Student: What surface of the target, a bacterial DPH-type MB domain-containing protein, does this antibody Fv cover?

Tutor: A helical face, the neighbouring strands and an acidic tail. The structures are models, and every effect on binding is computed rather than measured.

Student: Here is the target: MNIVYDSDLSDELKPSVEEVIKESITEPCSCGCDEIYVSIQDGNKIDVKCYDCGTSYFELEVEIEEEEIAT

And the starting Fv: VH: EVQLVESGGGLVQPGGSLRLSCAASGYTFSKHYMNWVRQAPGKGLEWVGMINPKDGSTRYNQKFKDRFTISVDKSKNTLYLQMNSLRAEDTAVYYCARRVPSDLPGAFAYWGQGTLVTVSS VL: DIQMTQSPSSLSASVGDRVTITCRASKTVYIFLAWYQQKPGKAPKLLIYSASKLESGVPSRFSGSGSGTDFTLTISSLQPEDFATYYCQQYVSYPRTFGQGTKVEIK

Computed backbone of the complex, before any changes:
């Protein structure tokens, strides 16, 4: 399964979004596509959908945090 | 060693006001959303609201809008809950909580011990 | 608001029993479901997040399953320290909402 991120999604969020997608989406879209497109709207609404047909798997309103860097 | 410690609970009459505090340590306070959750005696858990300490933005359970205000003092690493126009049904233990890091949107992994508010005439 | 309904409201069980608690959401919460354990006078303790992920330090006898609207917490072999009240919680929608709780008592 391949994940394509919109350019507006921060790199800090990608590992967390990928993990959620792996847990939530275990089969290809009914259209046969196994590529997932992830976008963000209004700075905090993540949309996860089929890359080809645009069918939404889910939408999330998230609490955007800067991850703490270990020192 | 994230630590959350609530204080400021006590007995208050209906119509009164009370401010609860949650002292936070062991992490970078400004980088993590903070939540208030309450539990009436012998009852279940109820989410009150949350705040992003970075910019002060808040979200409330609509049940409490206009009576409760969540704020922070970043210089003291402290979360506050200002409660006004208190009613008997506001009697509860009030917890502050912080979510699991990197879990989107995030379950609550860190809780304080709670502080009891009793609203009684 | 998304209603979370637990079954049963209470149960009695013996040490060593397999215990199953269910949680139903009024609307899909996908996998964004947590389970908490609470003992009298204590704060809730997170057991399971993302429907099935075990929180650090939680014994492996606890497991979670389900997605969408129907979720299950299982304790494979009940221990004396597991007598408590258990809550499910959705964390996909605002307000965050909890189930009414399931009290697990000694038989």
């Amino acid at each position: 399964m391949n994940i394509v991120y919109d350019s507006d999604l921060s790199d800090e969020l990608k590992p967390s979004v990928e993990e959620v997608i792996k847990e939530s989406i275990t089969e290809p879209c009914s259209c046969g596509c196994d590529e997932i497109y992830v976008s963000i709207q209004d700075g905090n609404k993540i949309d996860v959908k089929c890359y080809d047909c645009g069918t939404s798997y889910f939408e999330l309103e998230v609490e955007i945090e800067e991850e703490e860097i270990a020192t | 060693e994230v630590q959350l410690v609530e204080s400021g609970g006590g007995l208050v009459q209906p119509g009164g006001s009370l401010r609860l505090s949650c002292a936070a340590s062991g992490y970078t306070f400004s980088k993590h959303y903070m939540n208030w959750v309450r539990q009436a005696p012998g009852k279940g858990l109820e989410w009150v609201g949350m705040i992003n300490p970075k910019d002060g933005s808040t979200r409330y359970n609509q049940k409490f809008k206009d009576r409760f205000t969540i704020s922070v003092d970043k210089s003291k690493n402290t979360l506050y809950l200002q409660m006004n126009s208190l009613r008997a049904e506001d009697t509860a233990v009030y917890y502050c909580a912080r979510r699991v890091p990197s879990d989107l949107p995030g379950a609550f992994a860190y809780w304080g011990q709670g502080t009891l508010v009793t609203v009684s005439s | 608001d998304i209603q979370m309904t637990q079954s049963p409201s209470s149960l009695s069980a013996s040490v060593g029993d397999r215990v199953t608690i269910t949680c139903r959401a009024s609307k899909t919460v996908y996998i964004f479901l947590a389970w908490y354990q609470q003992k009298p006078g204590k704060a809730p303790k997170l057991l399971i997040y993302s429907a099935s992920k075990l929180e650090s330090g939680v014994p492996s006898r606890f497991s979670g399953s389900g997605s969408g609207t129907d979720f299950t917490l299982t304790i494979s072999s009940l221990q004396p320290e597991d007598f408590a009240t258990y809550y499910c919680q959705q964390y996909v929608s605002y307000p965050r909402t909890f189930g009414q709780g399931t009290k697990v008592e000694i038989k």

Tutor: Numbering is sequential along each chain. Antibody residues are marked heavy or light, and the rest are the target's.

Student: The first variant is heavy S30T/N52R/V100L. How does it fare?

Tutor: It is predicted to strengthen binding and becomes the working design. Heavy positions 30 and 100 make no lasting contact before or after, and heavy 52 still only grazes I64. Nearby, heavy K31 gains a hydrogen bond to the E67 backbone, and heavy H32 one to E68. The benefit may be indirect, and no single replacement can take the credit.

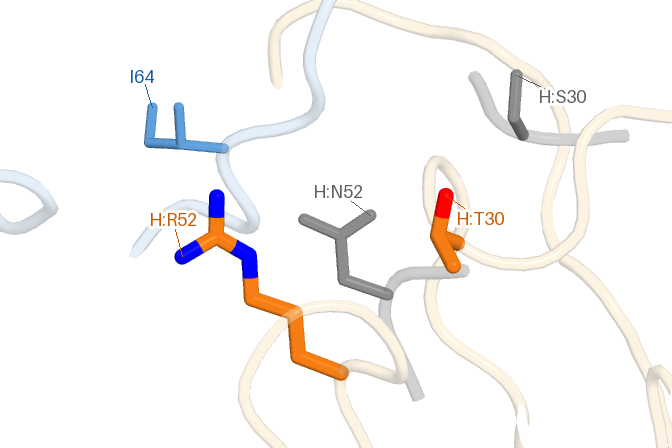
Heavy N52R and S30T near I64, with old side chains gray, new ones orange and target residues blue. These views use one predicted model apiece and draw its polar contacts as dashes; only those that persist from model to model count as bonds in the text.

Student: What about heavy S102L, in CDR-H3?

Tutor: Computed binding hardly changes, so serine stays. It has no steady partner, and leucine merely brushes E12 and S16, while heavy H32 loses its bond to E68.

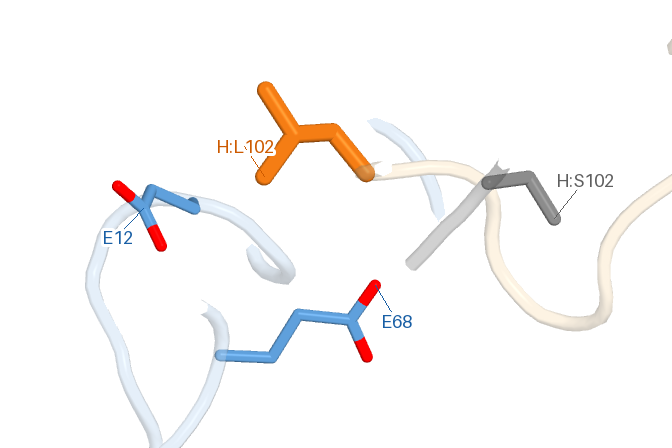
Heavy S102L with the target's E12 and E68.

Student: And heavy Y33M, in CDR-H1?

Tutor: Predicted affinity is about the same, and tyrosine is kept. It lies against E63 and E65, with a backbone hydrogen bond to E65. Methionine lies against E61 and E63 in a shifted pose, where heavy H32 bonds to E63 but the bonds to E67 and E68 disappear. Gains and losses seem to cancel.

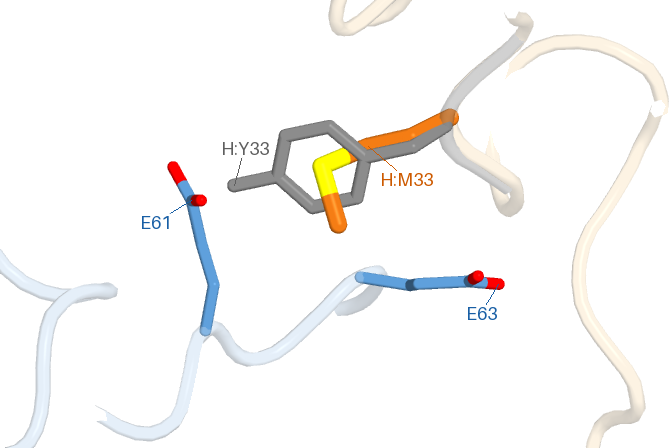
Heavy Y33M with E61 and E63, the old binder overlaid on the new pose.

Student: What does light Y30L do in CDR-L1?

Tutor: Computed binding goes up, making this the working design. Tyrosine rests on V20, F58 and L60, and leucine keeps V20 and F58. Heavy P105 now reaches L60, while heavy L104 leaves L13. A smaller, wholly nonpolar side chain may settle better on this hydrophobic patch.

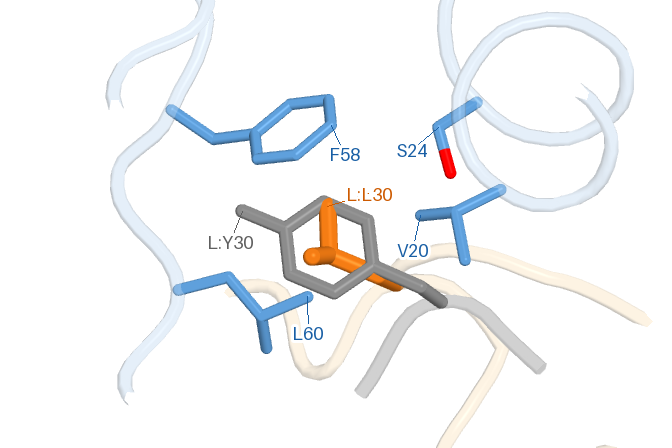
Light Y30L with V20, S24, F58 and L60.

Student: Next is heavy S102G with light L30Y/Y94K.

Tutor: That is a far poorer predicted binder and is dropped. Light Y30 reaches S24 and Y57, bonding to the latter's backbone, but neither it nor light I31 now packs on V20. Light K94 swaps tyrosine's E61 packing and E63 hydrogen bond for a salt bridge to E61. Heavy 102 remains peripheral. Uncovering V20 may matter, though the replacements cannot be separated here.

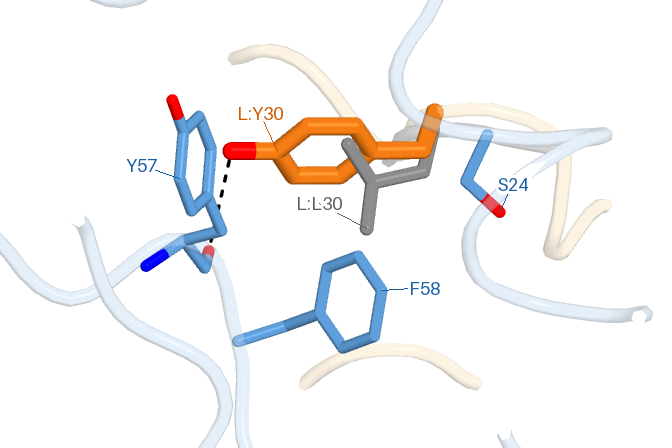
Light L30Y with S24, Y57 and F58, the old binder overlaid on the new pose.

Student: How about heavy H32Y?

Tutor: Predicted affinity is lower, so histidine stays. Tyrosine still touches E65 but loses histidine's hydrogen bonds to E65 and E68. Heavy Y33 and R99 also lose contacts with E65, suggesting that the larger ring disturbs the whole cluster around that glutamate.

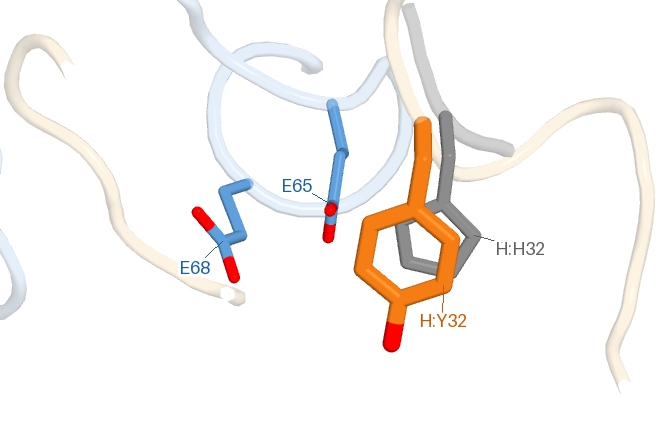
Heavy H32Y with E65 and E68.

Student: And heavy S102R/L104I with light I31L?

Tutor: The set is predicted to weaken binding and is not kept. Heavy I104 adds L13 and V62 to leucine's S16 contact, and heavy R102 just skims S16. However, light L31 keeps E23 without isoleucine's V20 contact, and heavy D103 leaves L13. Extra packing in one place evidently guarantees nothing overall.

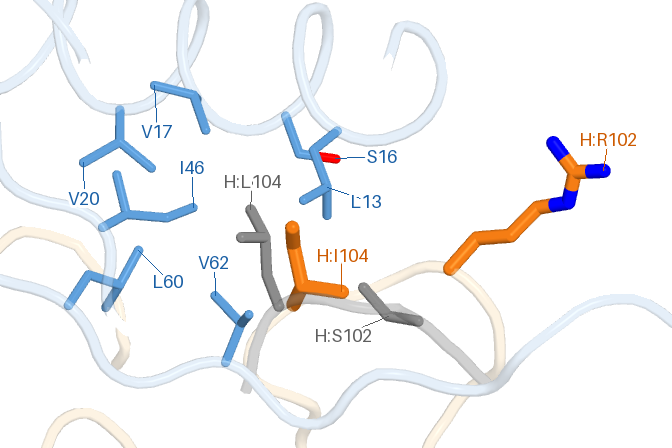
Heavy L104I and S102R with target residues including L13, S16, V20 and V62.

Student: What happens with heavy P105L?

Tutor: It is a better predicted binder and becomes the working design. Proline touches L60, whereas leucine sits against V62 and E63. Heavy D103 leaves L13, but heavy L104 gains V17 and a backbone-to-backbone hydrogen bond with E63. Removing proline's ring probably frees CDR-H3 to lie along the strand's end.

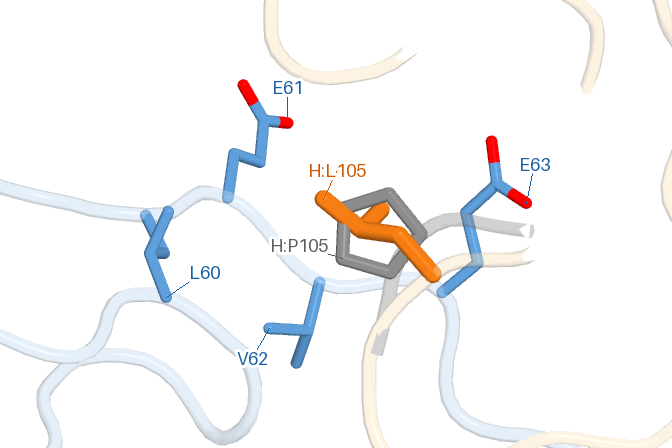
Heavy P105L with L60, E61, V62 and E63.

Student: Then light F32W?

Tutor: Computed binding goes down sharply, and phenylalanine stays. Both rings cover V20 and L60, but with tryptophan, heavy L104 loses V17 and its backbone bond to E63, and heavy D103 loses a hydrogen bond to S16. The extra bulk may nudge CDR-H3 out of place.

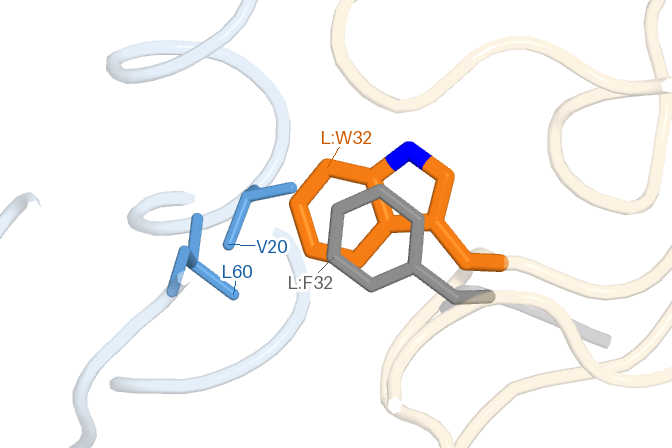
Light F32W with V20 and L60.

Student: What about heavy Y33E/R59K with light K53E?

Tutor: Predicted affinity falls, so these are discarded. Heavy E33 keeps the backbone bond to E65 but not the ring's packing. Heavy 59 loses its salt bridge to E61, and light 53 its bridge to E19. Heavy R52 gains one to E63, but heavy K54 and R99 lose theirs to E66 and E63. Added negative charge plausibly suits this acidic surface poorly.

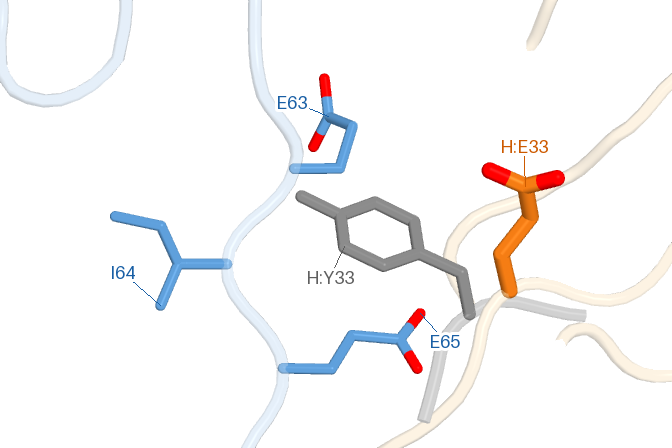
Heavy Y33E with E63, I64 and E65.

Student: And a positive charge there, heavy Y33R?

Tutor: It is predicted to weaken binding greatly, so tyrosine remains. Arginine touches E63 without forming a salt bridge and gives up tyrosine's E65 contacts. Heavy H32 also loses E65, and heavy M50 loses E63. Since methionine is tolerated, this position seems to prefer uncharged bulk.

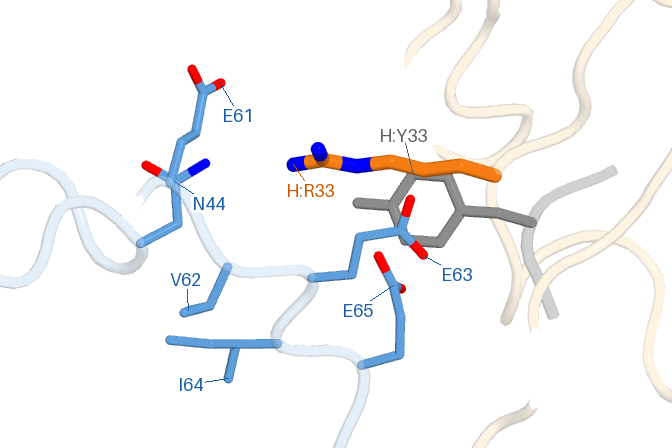
Heavy Y33R with target residues including E61, E63 and E65.

Student: Next, heavy H32Y/Y33D with light Y94F.

Tutor: This is a much poorer predicted binder and is set aside. Both heavy positions lose E65, and heavy D33, though bonded to E63 through the backbone, puts like charges close together. Light F94 lacks the hydroxyl that bonds to E63. Heavy K31 gains a salt bridge to E67, but heavy K54 loses its bridge to E66. Repulsion may compound the harm heavy H32Y does alone.

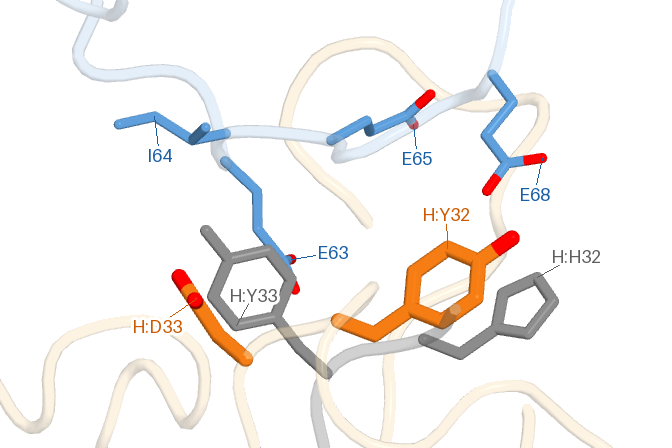
Heavy Y33D and H32Y with E63, I64, E65 and E68.

Student: And heavy Y33S/R99G with light Y94F?

Tutor: Computed binding drops steeply, and the working design stands. The pose shifts, heavy S33 makes only a backbone bond to E63, and light F94 trades the E63 bond for packing on E61. Glycine erases heavy R99's packing and salt bridges with E63 and E65, plus its bond to the E63 backbone. That is a likely cause, though it is not isolated.

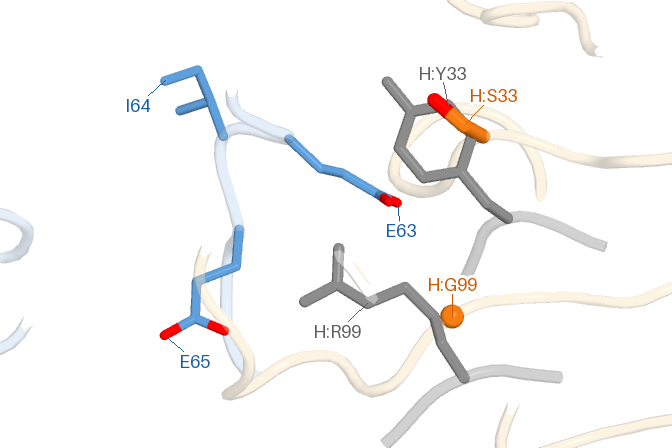
Heavy Y33S and R99G with E63, I64 and E65.

Student: What does light V92T do in CDR-L3?

Tutor: Predicted affinity is essentially unchanged, and valine stays. These similarly shaped side chains both only graze L60, so the hydroxyl probably has little to affect.

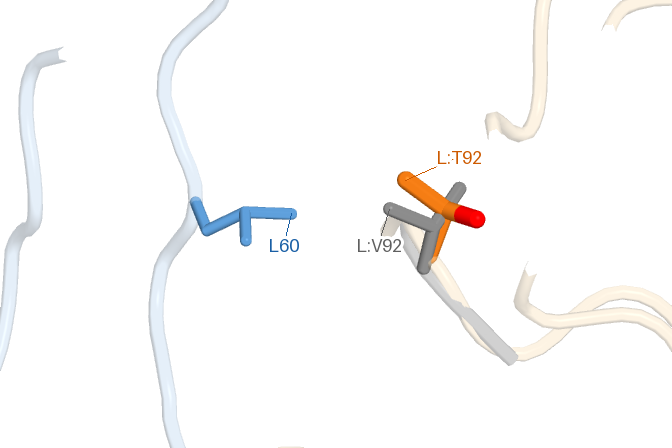
Light V92T with L60.

Student: And light L30Y by itself?

Tutor: It is predicted to weaken binding, so leucine is retained. Leucine now covers V20, F58 and L60. Tyrosine covers these plus S24, and heavy H32 gains packing on E68. The contacts do not explain the decline, but it agrees with the earlier preference for leucine.

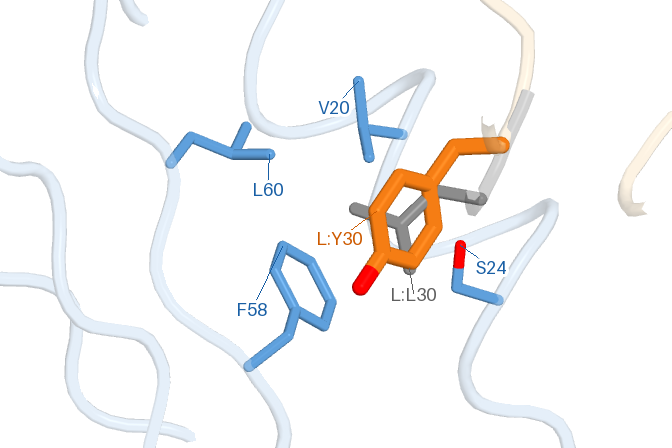
Light L30Y with V20, S24, F58 and L60.

Student: How about light Y94A?

Tutor: Computed binding holds about level, and tyrosine is kept. Alanine loses the hydrogen bond to E63 and finds no other partner. That bond appears dispensable, perhaps because heavy R99 and light R96 already engage E63.

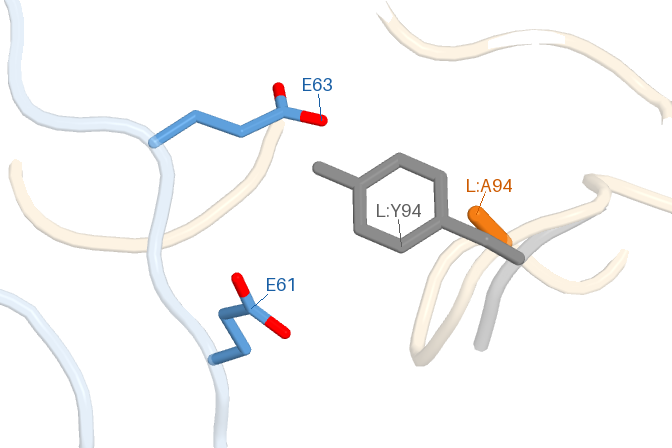
Light Y94A with E61 and E63.

Student: And heavy Y33K/L104R with light R96E?

Tutor: Predicted affinity is far lower, and the variant is rejected. No reliable pose emerges, so its contacts are unknown. It replaces heavy Y33's ring at E63 and E65, puts charge where heavy L104 meets V17 and V62, and reverses the charge of light R96, which pairs with E63. Any of these could hurt.

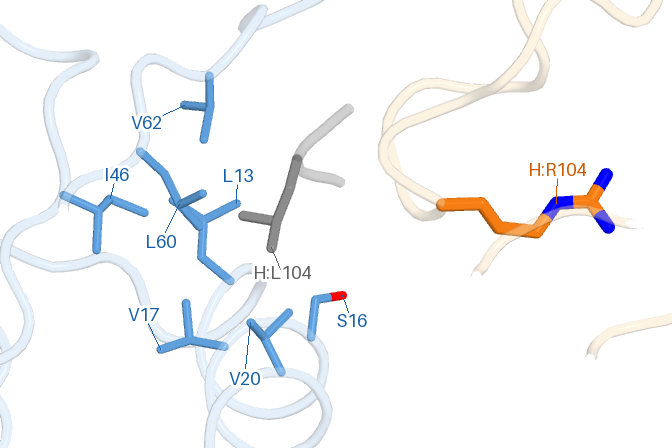
Heavy L104R with target residues including V17, V20 and V62, the variant overlaid on the earlier design's pose.

Student: Which design is best overall?

Tutor: The one carrying heavy S30T/N52R/V100L/P105L and light Y30L, a far better predicted binder than the start, with a confidently modelled interface.

Its sequence is: VH: EVQLVESGGGLVQPGGSLRLSCAASGYTFTKHYMNWVRQAPGKGLEWVGMIRPKDGSTRYNQKFKDRFTISVDKSKNTLYLQMNSLRAEDTAVYYCARRLPSDLLGAFAYWGQGTLVTVSS VL: DIQMTQSPSSLSASVGDRVTITCRASKTVLIFLAWYQQKPGKAPKLLIYSASKLESGVPSRFSGSGSGTDFTLTISSLQPEDFATYYCQQYVSYPRTFGQGTKVEIK

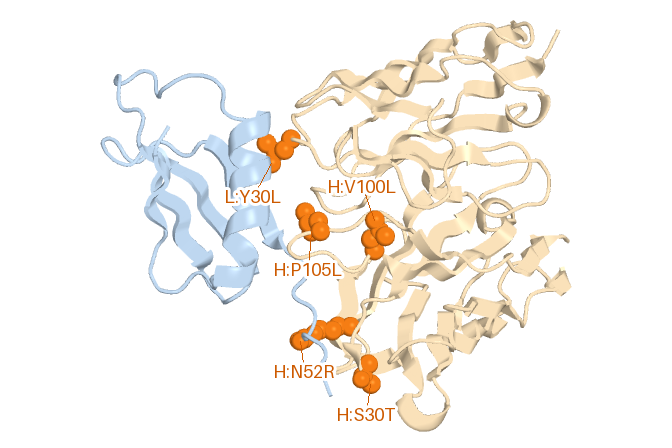
The final complex, target pale blue and binder pale orange, with side chains that differ from the start as orange spheres.

Student: So what does this target want?

Tutor: The predictions favor nonpolar side chains of moderate size over V17, V20, F58, L60 and V62: leucine at light 30 and heavy 105, phenylalanine at light 32, alongside light I31 and heavy L104. Around E63 and E65, they favor histidine at heavy 32 and uncharged bulk at heavy 33. Positive residues at heavy 54, 59 and 99 and light 53 and 96 pair with glutamates and seem worth keeping, though none is varied alone. Heavy 102 and light 92 and 94 tolerate some change. The predictions disfavor larger side chains at light 30, light 32 and heavy 32, charge of either sign at heavy 33, and sets of replacements that strip away the salt bridges.